Side-chain variants of an antibody Fv against a DUF3310 domain protein

The target was a DUF3310 domain protein: MEVANTNNRKQIGGSHYEKMTIEPIDFITSNNMGFCEGNIIKYICRYKDKNGGEDLKKAKWYIDFLIKAYE

The starting Fv, numbered sequentially along its heavy (H:) and light (L:) chains, was: VH: EVQLVQSGAEVKKPGSSVKVSCKASGGSFRNYMSSWVRQAPGQGLEWMGAIIPRLGTTNYAQKFQGRVTITADESTSTAYMELSSLRSEDTAVYYCARLDFLMDGFDYWGQGTLVTVSS VL: NFMLTQPHSVSESPGKTVTISCTRSSGNISDNYVQWYQQRPGSAPTTVIYEDDKRPSGVPDRFSGSIDSSSNSASLTISGLKTEDEADYYCQSGDFDRWELVFGGGTKLTVL

Predicted complex (target, then binder):
Amino acid sequence: MEVANTNNRKQIGGSHYEKMTIEPIDFITSNNMGFCEGNIIKYICRYKDKNGGEDLKKAKWYIDFLIKAYE
Amino acid sequence: EVQLVQSGAEVKKPGSSVKVSCKASGGSFRNYMSSWVRQAPGQGLEWMGAIIPRLGTTNYAQKFQGRVTITADESTSTAYMELSSLRSEDTAVYYCARLDFLMDGFDYWGQGTLVTVSS
Amino acid sequence: NFMLTQPHSVSESPGKTVTISCTRSSGNISDNYVQWYQQRPGSAPTTVIYEDDKRPSGVPDRFSGSIDSSSNSASLTISGLKTEDEADYYCQSGDFDRWELVFGGGTKLTVL
Repeated sequence: MEVANTNNRKQIGGSHYEKMTIEPIDFITSNNMGFCEGNIIKYICRYKDKNGGEDLKKAKWYIDFLIKAYE
Repeated sequence: EVQLVQSGAEVKKPGSSVKVSCKASGGSFRNYMSSWVRQAPGQGLEWMGAIIPRLGTTNYAQKFQGRVTITADESTSTAYMELSSLRSEDTAVYYCARLDFLMDGFDYWGQGTLVTVSS
Repeated sequence: NFMLTQPHSVSESPGKTVTISCTRSSGNISDNYVQWYQQRPGSAPTTVIYEDDKRPSGVPDRFSGSIDSSSNSASLTISGLKTEDEADYYCQSGDFDRWELVFGGGTKLTVL
């Protein structure tokens, strides 16, 4: 794995991926977001560094879950 | 600090139902997923299902589909798990636990409720 | 619809290192995060590893997690074993096709 602050792609799991300027947990908790909304943001923020399309499908699952609550 | 306090132990006959409660305090109830996990004597952990209290949306493990009902009362910050058509194999400690999206796992667990099913 | 298989028991001496495996029967272990829980007798489980290899606050750094895609498994490694580490350990992952949480069968760690 290249240096953590490079454009290293496809790191799956492990302790060497780059930290974000505003960590998703800080954004989510500061705005008192719910479980589904927090998971959407979590997967949107990590998909390039973890599972790509699979993480996008997970985010979509939680979006669909929220849509059902408004029907 | 978050605490999950469960209702007391129960002794039940086969064919009946049990309803276990889990009262949350010291944290947000509506914005987390409330989950139920059981453990038979000498056995491992088994996920049963969960509810998102804010939405009322539930999801159940296929093994328990049709026998388990999970509900929540936001006004009392209490989740409930009801298991029907009890059999001796349902003898177990039943835990409620809070699913933390940030950890992809459970951050707080109740103390457990022993349910004994015997004739 | 996958299983997580763990050895039934492992044992090792104080000060040594033990590794507990967690093998996924179908699909890829790396598709979903793996958590590890410690359960002492008479107590509810507590988290020792989340998101494959991260430790919650208060968990000593002698606990570590890893993923091996080639064997389709996760591992919990405990170095510098202490008698207080004697417990049951469970791995856990998610099945997002059915949206279910799946636990491994559990491993009893004995520290001799």

All structures and changes in binding described here were predicted by computation, not measured.

1. The swap H:M33F replaced a CDR-H1 methionine that rested against Phe35 of the target (whose residues carry no prefix). The prediction was that, should it be adopted, the target would be held more weakly. No reliable bound structure emerged, so crowding by the rigid ring remained only a possible cause. The starting design stayed on as the parent, the best design so far.

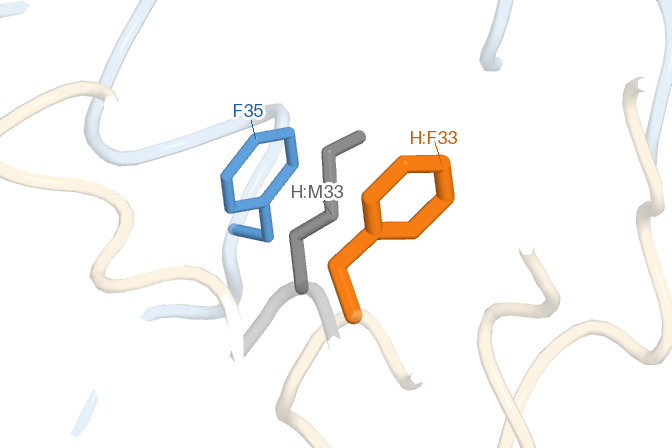
H:M33F beside target Phe35, with the old side chain in gray, the new one in orange and the target in blue. Only one of the repeated predictions is pictured each time, with dashes for its possible hydrogen bonds; the discussion ignores those that don't recur across predictions.

2. H:F101D was paired with L:D31Q. In CDR-H3, H:Phe101 had touched Ile28, Phe35 and Gly38 and made a backbone hydrogen bond to Lys42, while the backbone of L:Asp31 in CDR-L1 had bonded to Asn51 and Lys58. The variant was predicted to engage the target less strongly than the parent did, and its placement was uncertain. Burying a carboxylate among nonpolar groups was a plausible cost, although neither swap was tested alone.

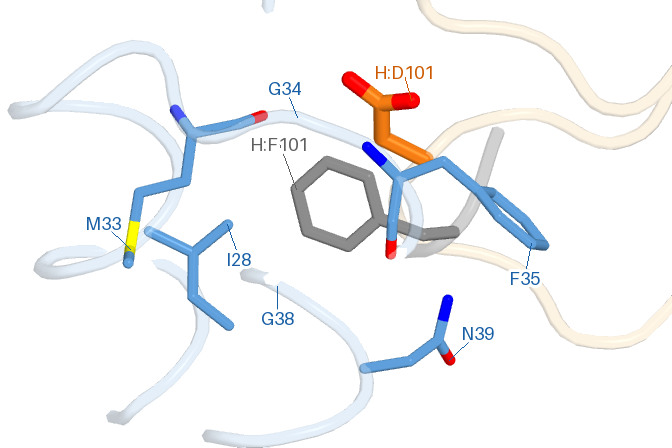
H:F101D with target Ile28, Phe35 and Gly38.

3. H:F101V changed only the phenylalanine that lay against Ile28, Phe35 and Gly38. Checked in silico, it looked like a wash. Valine kept Phe35 and Gly38 but gave up Ile28 and the bond to Lys42, and L:Asp31 lost its bond to Asn51. A smaller nonpolar side chain apparently sufficed here, but the parent was retained.

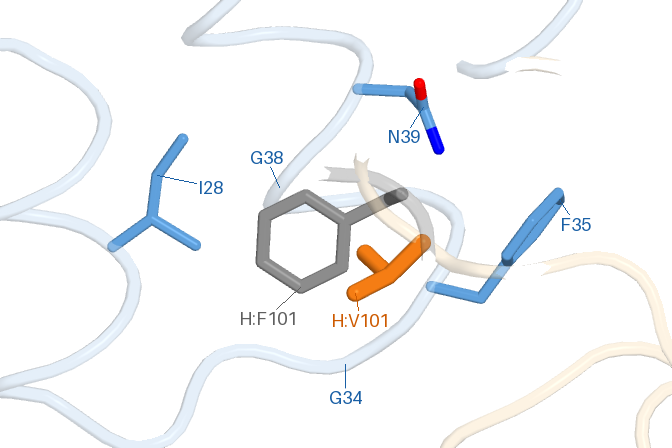
H:F101V with target Ile28, Phe35 and Gly38.

4. H:R54D altered a CDR-H2 arginine salt-bridged to Glu37, and H:L99M a CDR-H3 leucine lying on Phe35. Were both adopted, the target was expected to be held about as tightly as before. H:Asp54 sat near the like-charged Glu37, while methionine kept the Phe35 contact. As the binder shifted, H:Asn31 traded its bond with Phe35 for one to the backbone of target Met33, L:Glu51 gained Arg46, and the contacts of L:Asp31 with Asn51 and L:Phe96 with Tyr62 lapsed. Opposing effects may have cancelled, and neither swap was kept.

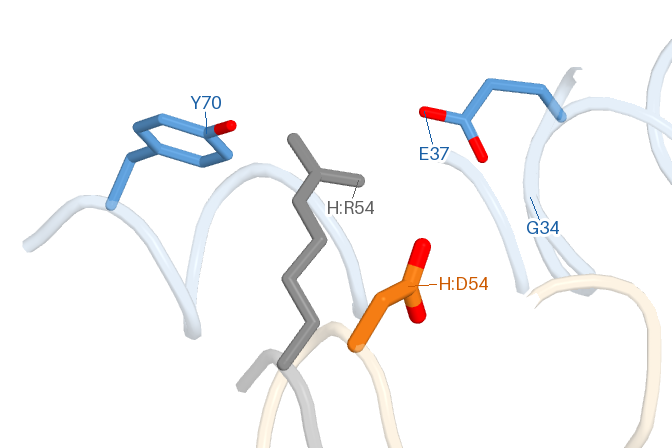
H:R54D with target Gly34, Glu37 and Tyr70.

5. H:I52M, at a CDR-H2 residue touching Phe65, accompanied H:F101Q, at the ring covering Ile28, Phe35 and Gly38. In the model, this variant engaged the target less strongly than the parent did. Its contacts could not be assigned with confidence. As in trial 2, a polar group at H:101 may have suited the nonpolar patch poorly, but H:I52M could also have been responsible.

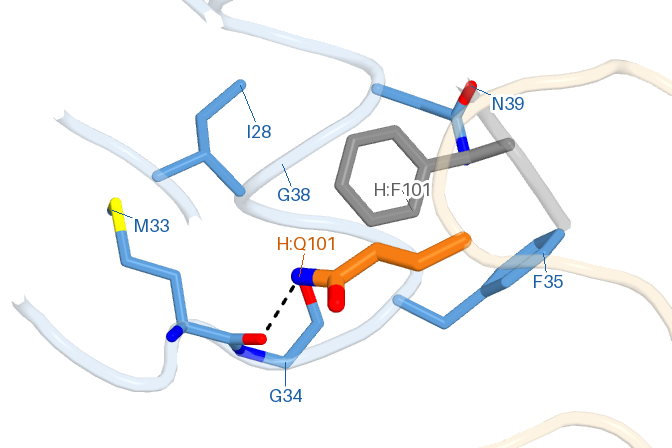
H:F101Q with target Ile28, Phe35 and Gly38.

6. H:L102R replaced a CDR-H3 leucine against Ile25, and L:G94L a CDR-L3 glycine with no lasting target contact. In silico, the pair looked like a large upgrade, and it became the parent. Arginine still lay on Ile25, while leucine only grazed Tyr62. Nearby, L:Phe96 gained Tyr43 and L:Trp99 gained Phe35, although polar links from L:Ser30 to Asn51, L:Asn32 to Lys58 and L:Asp52 to Lys50 disappeared. Replacing glycine may have steadied the loop and seated its aromatic rings better, but the credit could not be divided between the swaps.

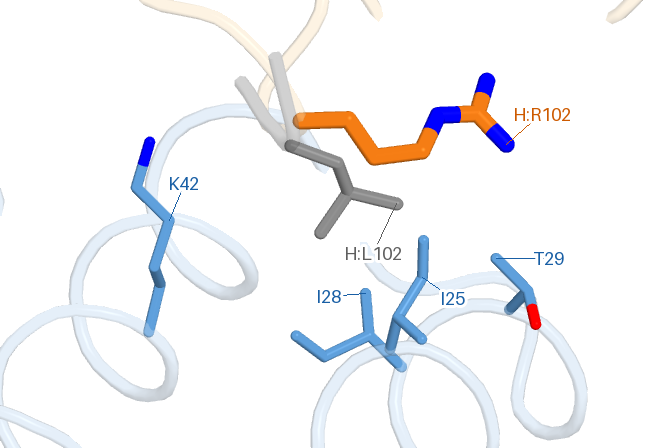
H:L102R with target Ile25, Ile28, Thr29 and Lys42.

7. L:D31S changed the residue whose backbone bonded to Asn51 and Lys58, and L:F96T removed a ring touching Tyr43, Lys58 and Tyr62. With both, the target was predicted to be held about equally tightly, and the parent stood. In a shifted pose, serine bonded to Asn51 and touched Glu54, while threonine touched Lys58 and made a backbone bond to Trp61. H:Met33 left Phe65 and L:Trp99 left Phe35. New contacts from H:Thr57 to the Phe65 backbone, and from L:Asn32 and L:Leu94 to Lys58, may have compensated.

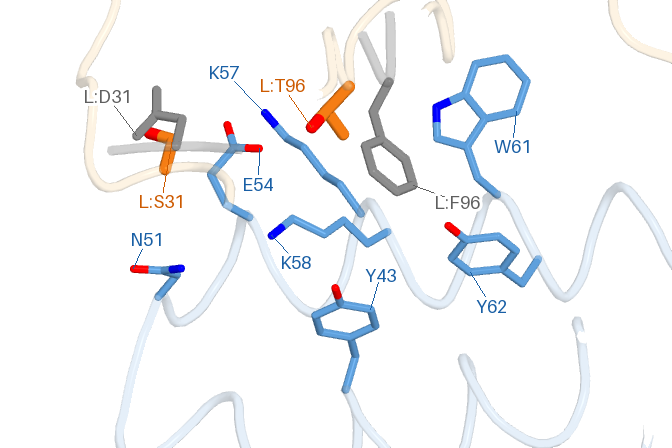
L:F96T and L:D31S with target Tyr43, Asn51, Glu54, Lys58, Trp61 and Tyr62.

8. L:W99F shrank a CDR-L3 tryptophan that nestled against Phe35, Trp61 and Tyr62 and hydrogen-bonded to Tyr62. The variant was computed to engage the target less strongly than the parent did. Phenylalanine still touched Trp61 and Tyr62 but lost Phe35 and the hydrogen bond, and L:Phe96 exchanged Tyr43 for Trp61. The indole's breadth and its NH donor probably both mattered.

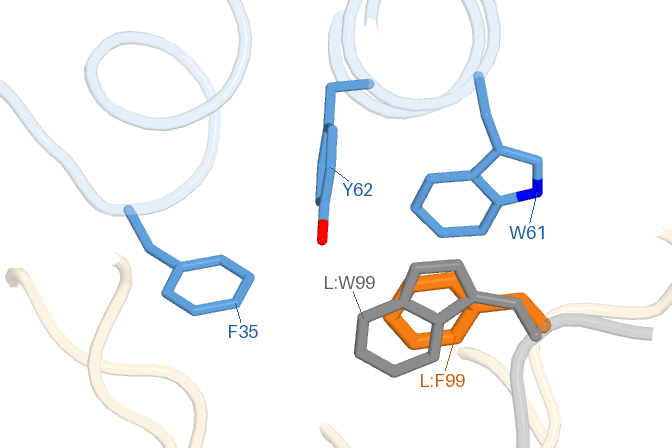
L:W99F with target Phe35, Trp61 and Tyr62.

9. H:R54N and H:R102K replaced the arginines that paired with Glu37 and leaned on Ile25, respectively. On computation, the result looked about even and was not carried forward. Asparagine found no stable partner, whereas lysine stayed on Ile25. The Glu37 salt bridge thus seemed dispensable, and Ile25 appeared to accept the aliphatic stem of either basic residue.

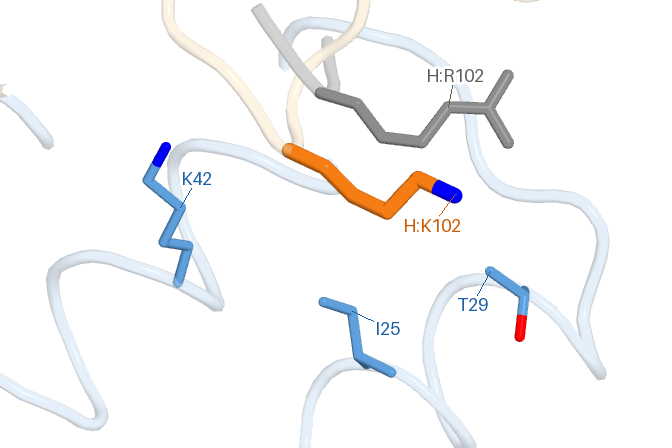
H:R102K with target Ile25, Thr29 and Lys42.

10. H:N31R was combined with L:W99F. The CDR-H1 asparagine had touched Gly34 and bonded backbone to backbone with Phe35, and the tryptophan had spanned Phe35, Trp61 and Tyr62. Adopting both was predicted to loosen the hold on the target. Arginine preserved the old contacts and added Asn32, but phenylalanine repeated the losses of trial 8, which probably explained the decline.

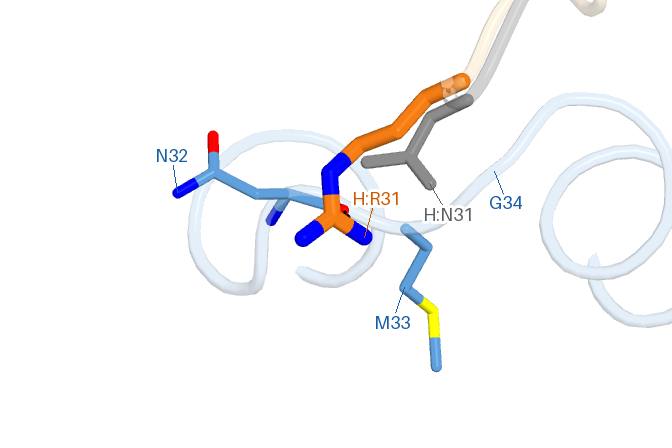
H:N31R with target Asn32, Met33 and Gly34.

11. H:N31H alone replaced the asparagine beside Gly34 and the Phe35 backbone. As modelled, the variant engaged the target about as strongly as the parent did, and it was set aside. Histidine made only glancing contact with Phe35, suggesting that little depended on this side chain.

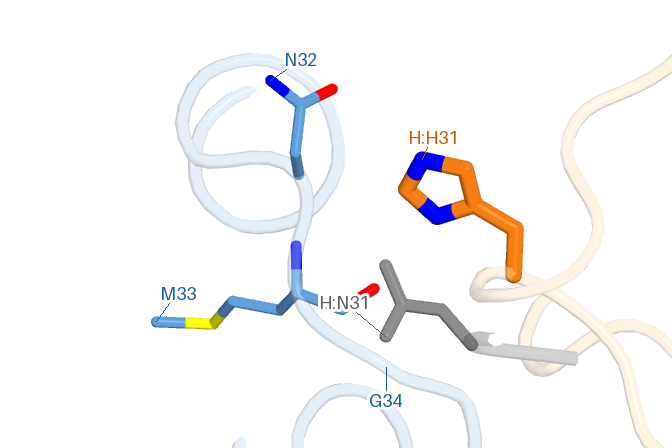
H:N31H with target Asn32, Met33 and Gly34.

12. L:W99V put a small branched residue in place of the indole contacting Phe35, Trp61 and Tyr62. Checked in silico, it looked like a severe downgrade. No dependable complex was obtained, but the order of tryptophan, then phenylalanine, then valine suggested that this site rewarded a broad aromatic surface.

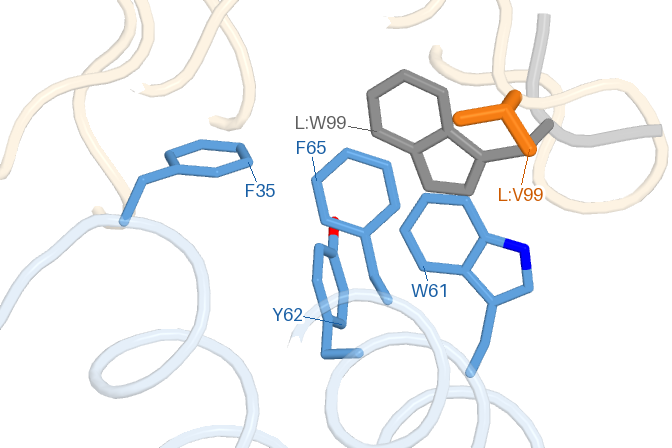
L:W99V with target Phe35, Trp61, Tyr62 and Phe65.

13. H:L99M, at the leucine on Phe35, was next tried by itself. Should it be adopted, the model indicated, the target would be held more tightly, and it entered the parent. Methionine also lay on Phe35, so the contacts did not explain the gain, though a flexible, unbranched chain may have fitted the ring better. In trial 4, H:R54D or the different parent could have masked this benefit.

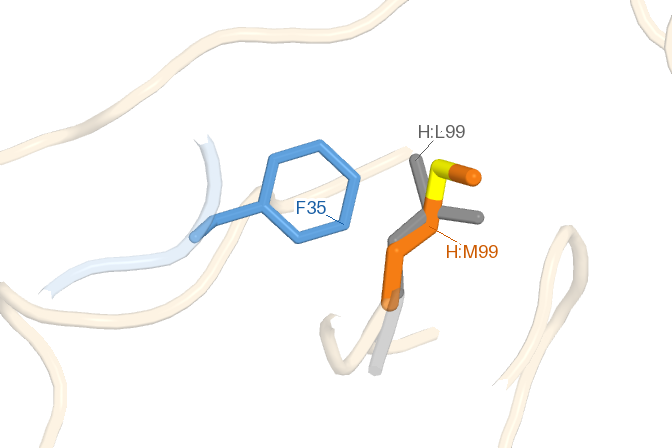
H:L99M with target Phe35, the old binder overlaid on the new pose.

14. H:N31H and L:W99F together altered the asparagine contacting Asn32, Gly34 and Phe35 and the tryptophan contacting Phe35, Trp61 and Tyr62. Predicted engagement was weaker than the parent's. Histidine retained Gly34 and the Phe35 backbone bond but not Asn32, and phenylalanine again lacked Phe35 and the Tyr62 hydrogen bond. H:Ile52 also parted from Cys36, and H:Asn59 from Phe65. Trials 8 and 11 pointed to the missing tryptophan as the likelier cause.

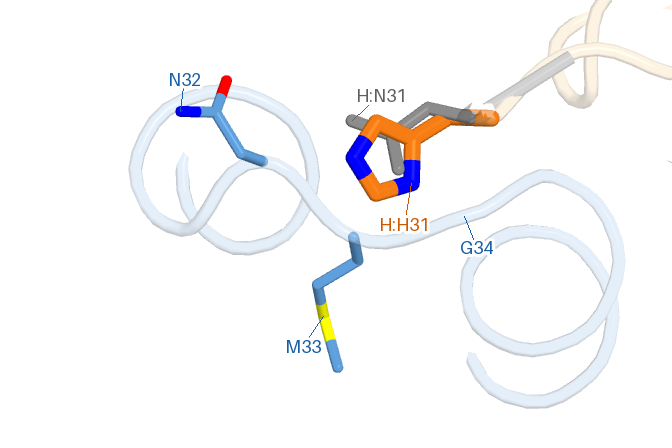
H:N31H with target Asn32, Met33 and Gly34.

15. L:S30K and L:Y33D both lay in CDR-L1, where serine had brushed Asn51 and tyrosine had hydrogen-bonded to Arg46. In silico, the pair looked like an upgrade, and it became the parent. The lysine's backbone bonded to Asn51, and aspartate formed salt bridges with Arg46 and Lys50. L:Asp52 regained Lys50, while L:Asp31 pressed against the like-charged Glu54. Contacts from H:Ile52 to Cys36, H:Thr57 to Lys68 and L:Glu51 to Lys42 were lost. Better charge matching at the basic patch plausibly outweighed these costs, although neither swap was isolated.

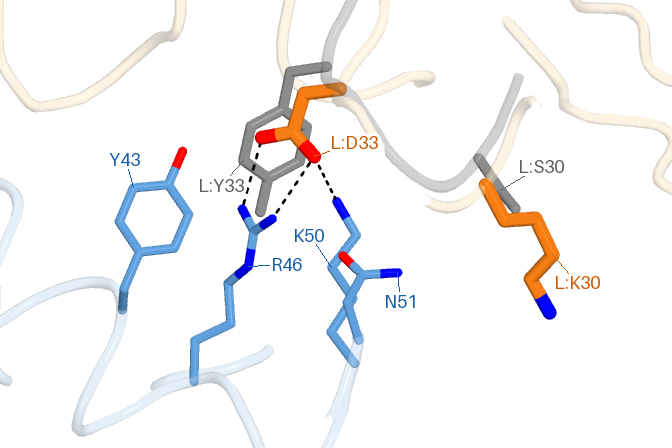
L:Y33D and L:S30K with target Tyr43, Arg46, Lys50 and Asn51.

16. L:E51D shortened a CDR-L2 glutamate salt-bridged to Arg46 and Lys50. The target was expected to be held about equally tightly, so the parent was kept. Aspartate reached the same partners, implying that the length of the acidic side chain mattered little.

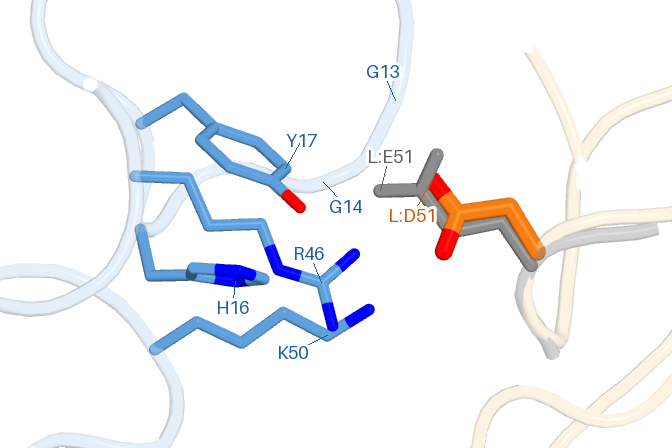
L:E51D with target Gly14, Arg46 and Lys50.

The best design was that of trial 15, which carried H:L99M, H:L102R, L:S30K, L:Y33D and L:G94L. Its interface was confidently modelled, and its predicted binding was far better than that of the starting design.

Its sequence was: VH: EVQLVQSGAEVKKPGSSVKVSCKASGGSFRNYMSSWVRQAPGQGLEWMGAIIPRLGTTNYAQKFQGRVTITADESTSTAYMELSSLRSEDTAVYYCARMDFRMDGFDYWGQGTLVTVSS VL: NFMLTQPHSVSESPGKTVTISCTRSSGNIKDNDVQWYQQRPGSAPTTVIYEDDKRPSGVPDRFSGSIDSSSNSASLTISGLKTEDEADYYCQSLDFDRWELVFGGGTKLTVL

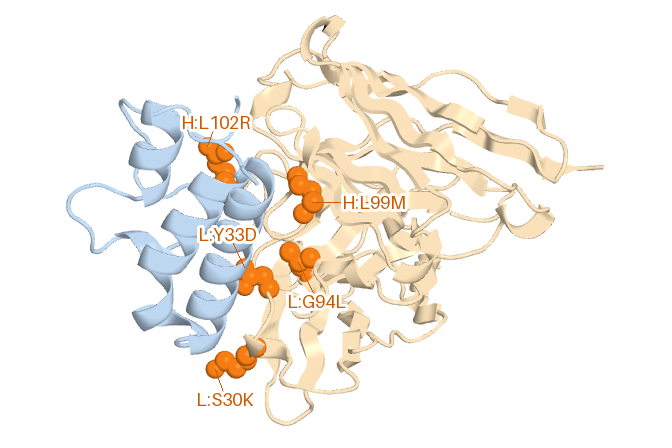
The final complex, with the target in pale blue, the binder in pale orange and side chains differing from the start as orange spheres.

Overall, the predictions favored a binder that covered the target's aromatic surface. The clearest requirement was tryptophan at L:99, against Phe35, Trp61 and Tyr62. Around Phe35, methionine was preferred to leucine at H:99 and to phenylalanine at H:33, while H:101 accepted either phenylalanine or valine. Leucine at L:94 together with a long basic residue at H:102 gave the largest predicted gain, though neither was a prominent contact in the final complex.

At the basic patch, the predictions favored aspartate at L:33, introduced with lysine at L:30. It joined the acidic residues at L:51 and L:52 opposite Arg46 and Lys50, while H:Asp104, which was never varied, paired with Lys42. Positions H:31, H:54, L:31, L:51 and L:96 tolerated some swaps without benefit. The changes to avoid were a smaller residue at L:99, phenylalanine at H:33 and, on the weaker evidence of paired swaps, a polar or acidic side chain at H:101.